# A nanobody against the Prp protease

The surface this nanobody covers combines a helical face, neighboring strands and several loops. It belongs to the ribosomal processing cysteine protease Prp from Bacillota.

Target sequence: MTSVQFISFAGRLIGFEAWDHTGYAPAGKDIVCAGVSTLVQTTVLGLEKLIGIKVTVNQEKKTGHFYCRIASNTEEEKQVQADFVLHLTYLGLQQIATEYKDYVRVSIKEVEKNEV

Starting nanobody: QVQLVETGGGLVQPGGSLRLSCTASGFTFSTSAMNWVRQAPGKGLEWLSGISAYLGYTYYADSVKGRFTISRDNAKNTLYLQMNSLQPDDTAVYFCAKLNPIDYDEDFFSDYSIWGQGTQVTVSS

The predicted pose of the binder on its target:
Amino acid sequence: MTSVQFISFAGRLIGFEAWDHTGYAPAGKDIVCAGVSTLVQTTVLGLEKLIGIKVTVNQEKKTGHFYCRIASNTEEEKQVQADFVLHLTYLGLQQIATEYKDYVRVSIKEVEKNEV
Amino acid sequence: QVQLVETGGGLVQPGGSLRLSCTASGFTFSTSAMNWVRQAPGKGLEWLSGISAYLGYTYYADSVKGRFTISRDNAKNTLYLQMNSLQPDDTAVYFCAKLNPIDYDEDFFSDYSIWGQGTQVTVSS
């Protein structure tokens, strides 16, 4: 089961973290994994190429780990746009989790400044 | 011209309830995440609750979860905090805020957050 946890700070989404594999099918045939991967990679592209935000990305394929966070000091107008994009990704992942509830789980964690 | 104005504070007995309101002007309220923060006498700022711009998600500090309810009315540019089961430890100045997390990984250097003037809540018998 892949877990995806979005990170909210002061009610605004600023990133997400994913870990584990879906386990729906073997590598190369896992449509659930392909759907999740497409959404999270498209999110990074939207943040970097459309909005122009610097994004911290870490990925480890062995564990299914993916980490994405918008840069600190991002201008507020761009933070508002990132919040919209991240909510869109959350909706898409939540739809996948609804259809494949044994393979994908999505959540949001509100964090304090010292937890970020 | 950017302004947040809190109302609804006052004196209340322990176990009582209050509803705070915050009227916003000078910025796009409907696309802004909004928050409530308080400051007790001689204490630092304590984040209490937040509400997302989209999809109606609400967030609470453990200290107020189950007792406080944040809500918003985008048509009226107004943020609310319903406070129930108030105790003396809830005595504070309550602020409406549009927080801007400029530096969440490193030093907190600059604050582009917008704050109201605050409203006093006093819980005493």

All structures and outcomes here are computed, and none has been checked by experiment. Numbering is sequential along each chain rather than by an antibody scheme. Each candidate carries one binder mutation and is compared with the reference, the best design so far.

## CDR2 and the target helix

Binder Y54 rests against target D83, F84 and H87. What does Y to D at position 54 do?

Result: Computed binding goes down sharply, and no reliable pose emerges. Aspartate probably suffers both from losing the ring and from bringing negative charge near target D83.

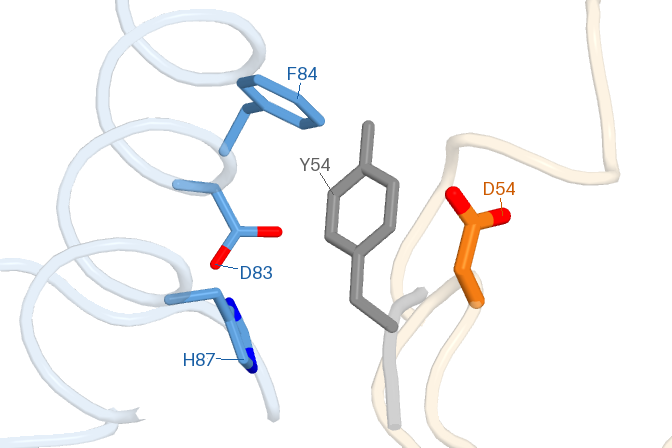
Y to D at position 54, laid onto the earlier pose, with the old side chain gray, the new one orange and target D83, F84 and H87 blue. Here and below, any dashes link polar atoms that lie close in one sampled model; the text counts only contacts that most of the models share.

Binder L55 lies against target H87 and L91. How does L to F at position 55 fare?

Result: The mutation is computed to be strongly unfavorable, leaving the binder's placement uncertain. A rigid ring may not fit where leucine does.

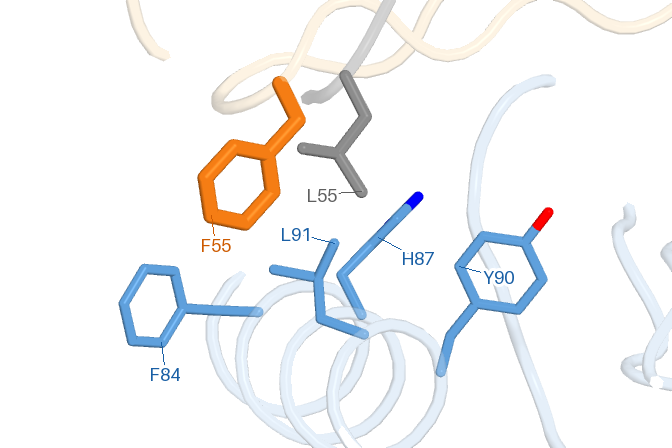
L to F at position 55, with target F84, H87, Y90 and L91.

With binder Y54 still on target D83, F84 and H87, what follows from Y to F at position 54?

Result: Computed binding goes up, and this candidate becomes the reference. F54 keeps those partners and adds a backbone hydrogen bond to target H87, suggesting that the site suits a ring without the hydroxyl. Among other shifts, binder Y57 gains contact with target H87 and loses its hydrogen bond to target Y90.

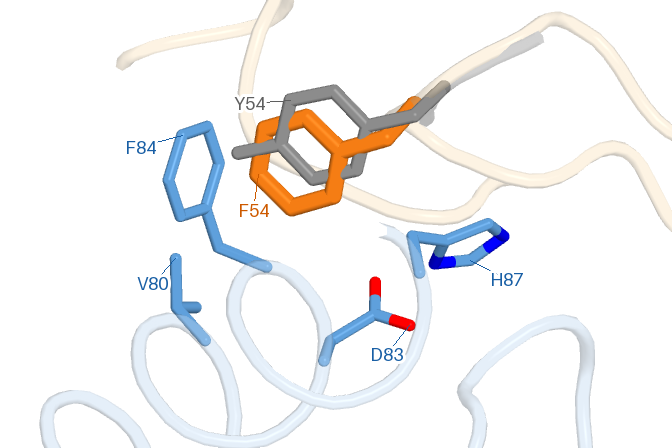
Y to F at position 54, with target V80, D83, F84 and H87.

## CDR3 and CDR2 across the loops and helix

In CDR3, F108 contacts target F9, A10 and K113. What happens with F to E at position 108?

Result: This mutation is computed to be unfavorable. Glutamate only grazes target K113 and forms no salt bridge, so it apparently offers little in exchange for the lost nonpolar packing.

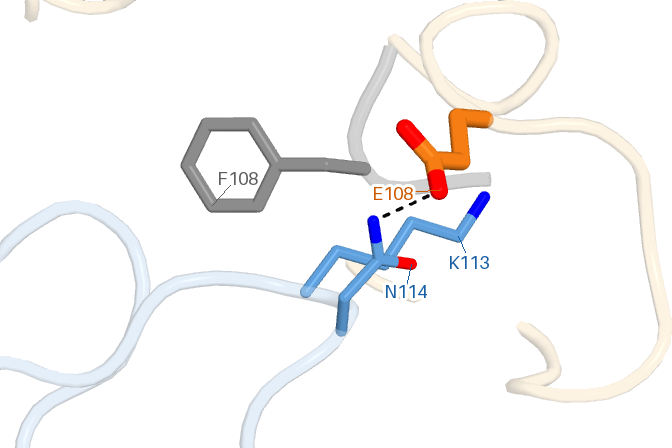
F to E at position 108, with the old binder laid onto the new pose beside target K113 and N114.

In CDR2, S52 lightly brushes target G11 and H87. What is the effect of S to K at position 52?

Result: Computed binding goes down steeply, with no dependable pose. A long, charged side chain probably lacks room where serine sits.

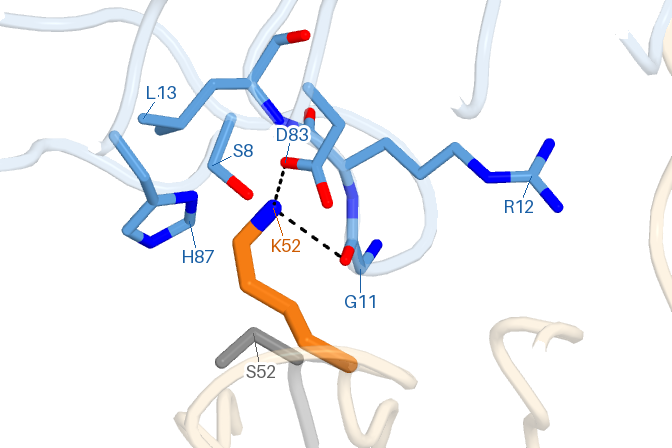
S to K at position 52, with target G11, R12, D83 and H87 among the residues drawn.

In CDR3, D105 has no lasting target contact. What does D to N at position 105 do?

Result: Computed binding is about the same, and the reference stays. N105 skims target K113 and V116, binder L99 gains a backbone hydrogen bond to target R12, and binder K98 is no longer near that arginine's like charge. These shifts bring no clear benefit.

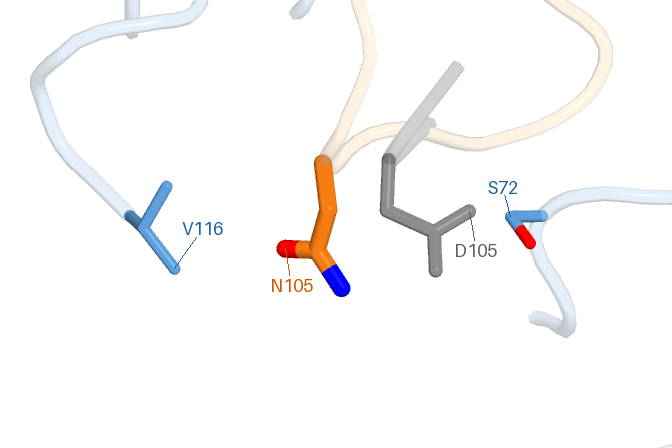
D to N at position 105, with target S72 and V116.

Binder L55 touches target H87 and L91, now with F54 as its neighbor. How does L to F at position 55 fare in this setting?

Result: It is again computed to be strongly unfavorable, and the complex cannot be placed reliably. The likely size mismatch persists with either aromatic neighbor.

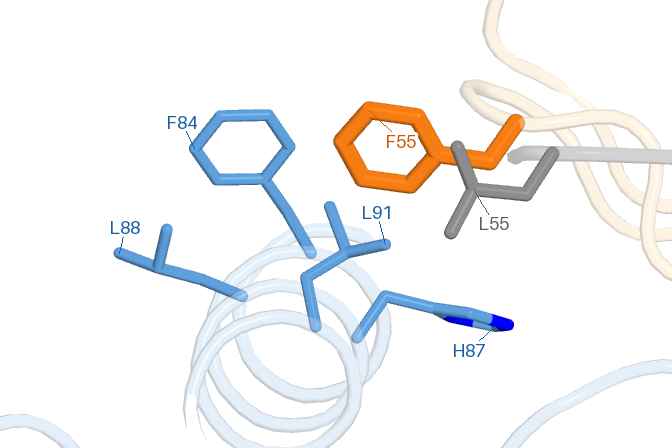
L to F at position 55, with target F84, H87, L88 and L91.

In CDR3, I102 leans on target N73, and their backbones share a hydrogen bond. What comes of I to H at position 102?

Result: The mutation is computed to be roughly neutral and is not kept. Histidine makes only glancing contact with target S72 and N73, and binder Y104 leaves target V116. Isoleucine's particular fit therefore seems dispensable.

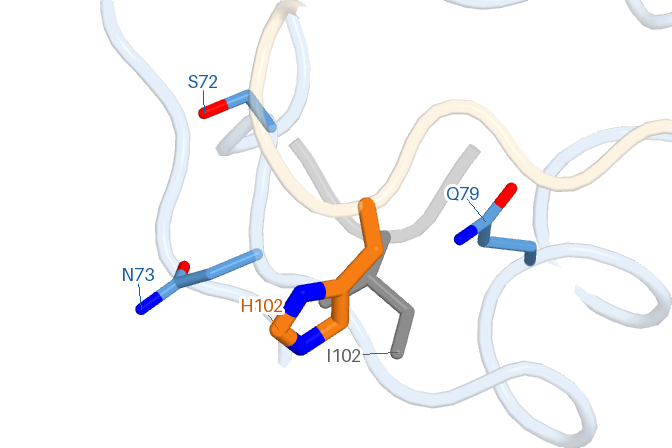
I to H at position 102, with target S72, N73 and Q79.

## CDR2 over the target strands

Binder Y59 spans target S8, G11, I108 and E110. What happens with Y to N at position 59?

Result: Computed binding goes down by a wide margin, and the pose becomes uncertain. Asparagine is probably too short and polar to cover the patch beneath the ring.

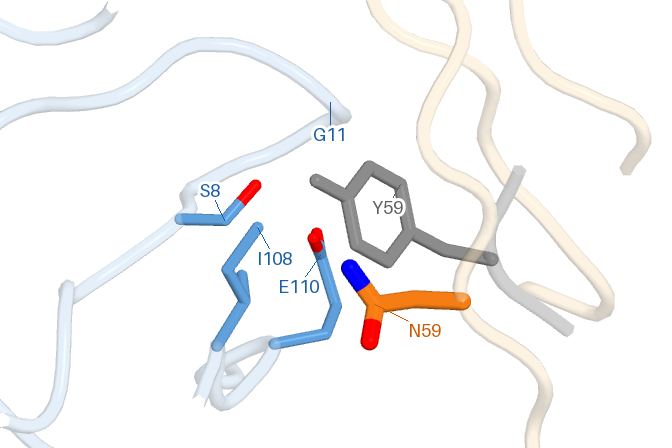
Y to N at position 59, with target S8, G11, I108 and E110.

Binder Y57 sits against target H87, Y90 and I108, where helix meets strand. What does Y to I at position 57 do?

Result: The mutation is computed to be favorable and joins F54 in the reference. I57 retains target Y90 and I108, binder L55 gains target Y90, and binder F108 loses its packing against target K113. A compact, branched side chain may let CDR2 settle better on this hydrophobic patch.

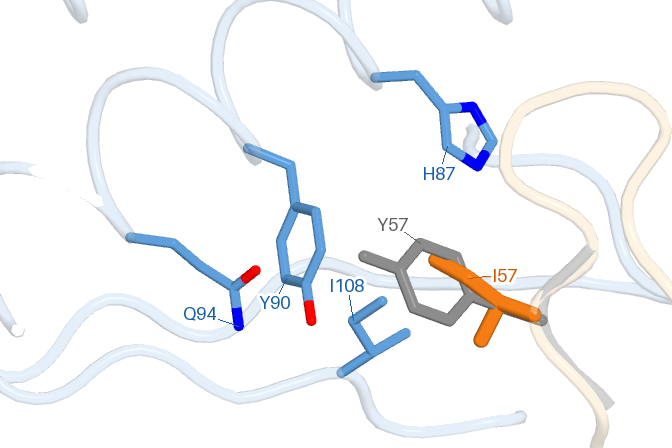
Y to I at position 57, with target H87, Y90, Q94 and I108.

## Along CDR3 and beside the helix

In CDR3, D111 makes no persistent contact with the target. What follows from D to N at position 111?

Result: Computed binding goes up, so N111 is carried forward with F54 and I57. Asparagine has no stable target partner either. The mutation removes a negative charge, but the contacts do not explain the gain.

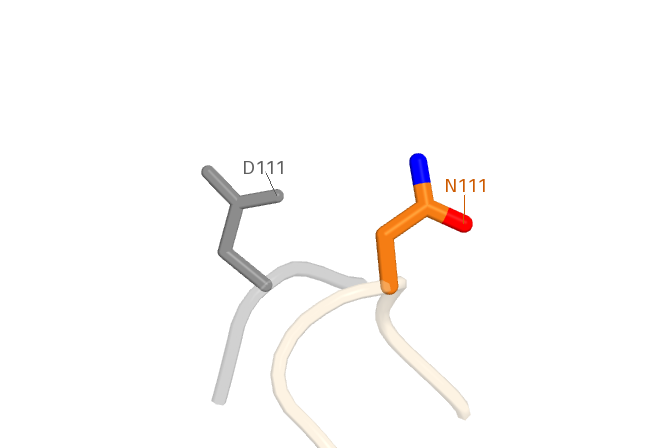
D to N at position 111, with the old binder laid onto the new pose and no target residue near enough to draw.

Binder I102 rests on target N73. How does I to N at position 102 compare?

Result: Computed binding holds about level, and isoleucine stays. N102 keeps that contact and forms hydrogen bonds to target Q79 and the backbone of target T74, while binder N100 also bonds to Q79. The new bonds may only repay the cost of taking polar groups out of water.

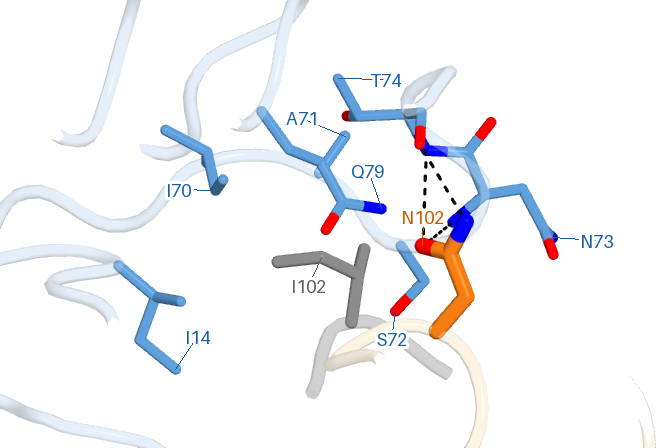
I to N at position 102, with nearby target residues including S72, N73, T74 and Q79.

In CDR2, L55 now lies against target H87 and Y90. What is the effect of L to A at position 55?

Result: Computed binding goes down. Alanine only just reaches target H87 and L91, so it probably leaves hydrophobic space unfilled. Gains elsewhere, including a hydrogen bond from binder Y59 to target S8, do not compensate.

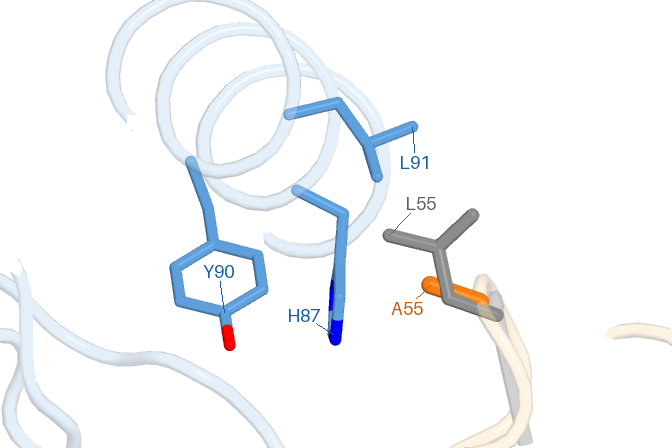
L to A at position 55, with target H87, Y90 and L91.

In CDR3, K98 forms a salt bridge with target E76 but lies near the positive target R12. What happens with K to H at position 98?

Result: The mutation is computed to make little difference and is set aside. H98 merely brushes target E76, while binder N100 gains contact there and binder D103 forms a hydrogen bond to target S72. Losing an attraction and a repulsion together may roughly cancel out.

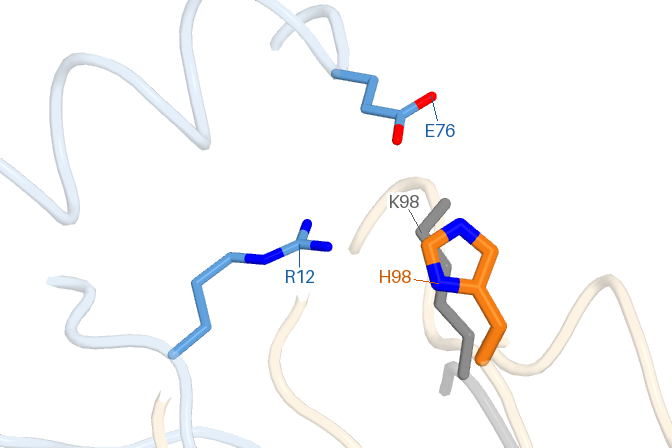
K to H at position 98, with target R12 and E76.

Also in CDR3, P101 contacts target F9 and A10. What does P to T at position 101 do?

Result: Computed binding is essentially unchanged, and the reference stands. T101 meets target N73 instead, binder L99 picks up target F9 and R12, and binder N100 makes a backbone hydrogen bond to R12. The loop seems able to trade one set of contacts for another.

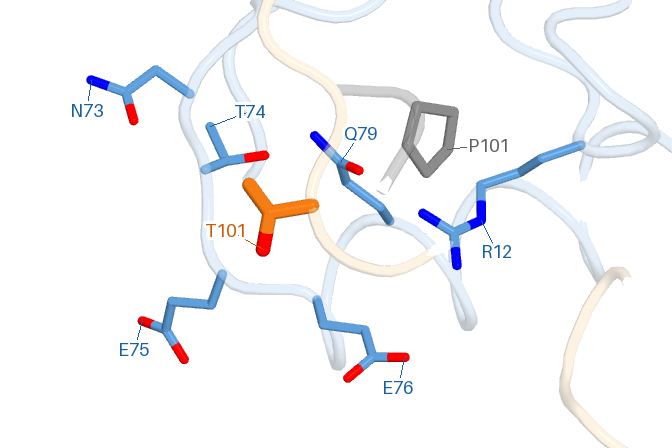
P to T at position 101, with the old binder laid onto the new pose near target R12, N73, E76 and Q79.

## The interface as a whole

The best design combines Y to F at position 54, Y to I at position 57 and D to N at position 111. Its computed binding is far better than that of the starting nanobody, and its interface is predicted with confidence.

Final nanobody: QVQLVETGGGLVQPGGSLRLSCTASGFTFSTSAMNWVRQAPGKGLEWLSGISAFLGITYYADSVKGRFTISRDNAKNTLYLQMNSLQPDDTAVYFCAKLNPIDYDEDFFSNYSIWGQGTQVTVSS

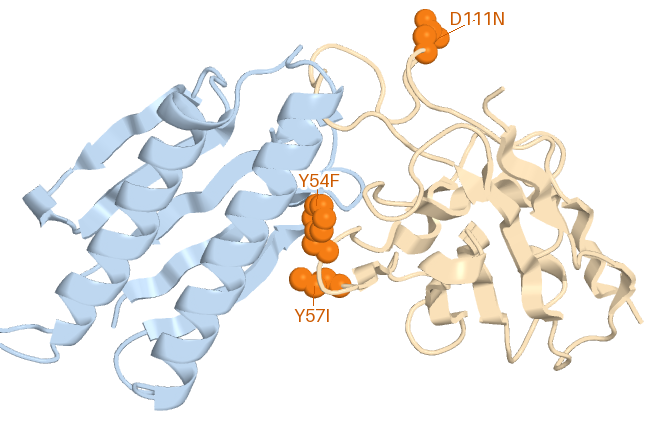
The final complex, with the target pale blue, the binder pale orange and the side chains that differ from the start as orange spheres.

The predictions favor a closely fitted, largely hydrophobic CDR2. Binder position 54 does best with phenylalanine against target D83, F84 and H87. Position 55 prefers leucine to both a smaller and a larger side chain, position 57 prefers isoleucine to tyrosine over target Y90 and I108, and position 59 favors tyrosine across the strands. Small serine suits position 52.

In CDR3, the predictions favor phenylalanine at position 108, beside target F9 and A10, and asparagine over aspartate at position 111. Binder positions 98, 101, 102 and 105 tolerate the mutations tried, and added hydrogen bonds around them bring no clear computed gain.

The binder features to avoid, by these predictions, are an acid replacing the ring at 54 or 108, a long cation at 52, phenylalanine or alanine at 55, and a short polar side chain at 59.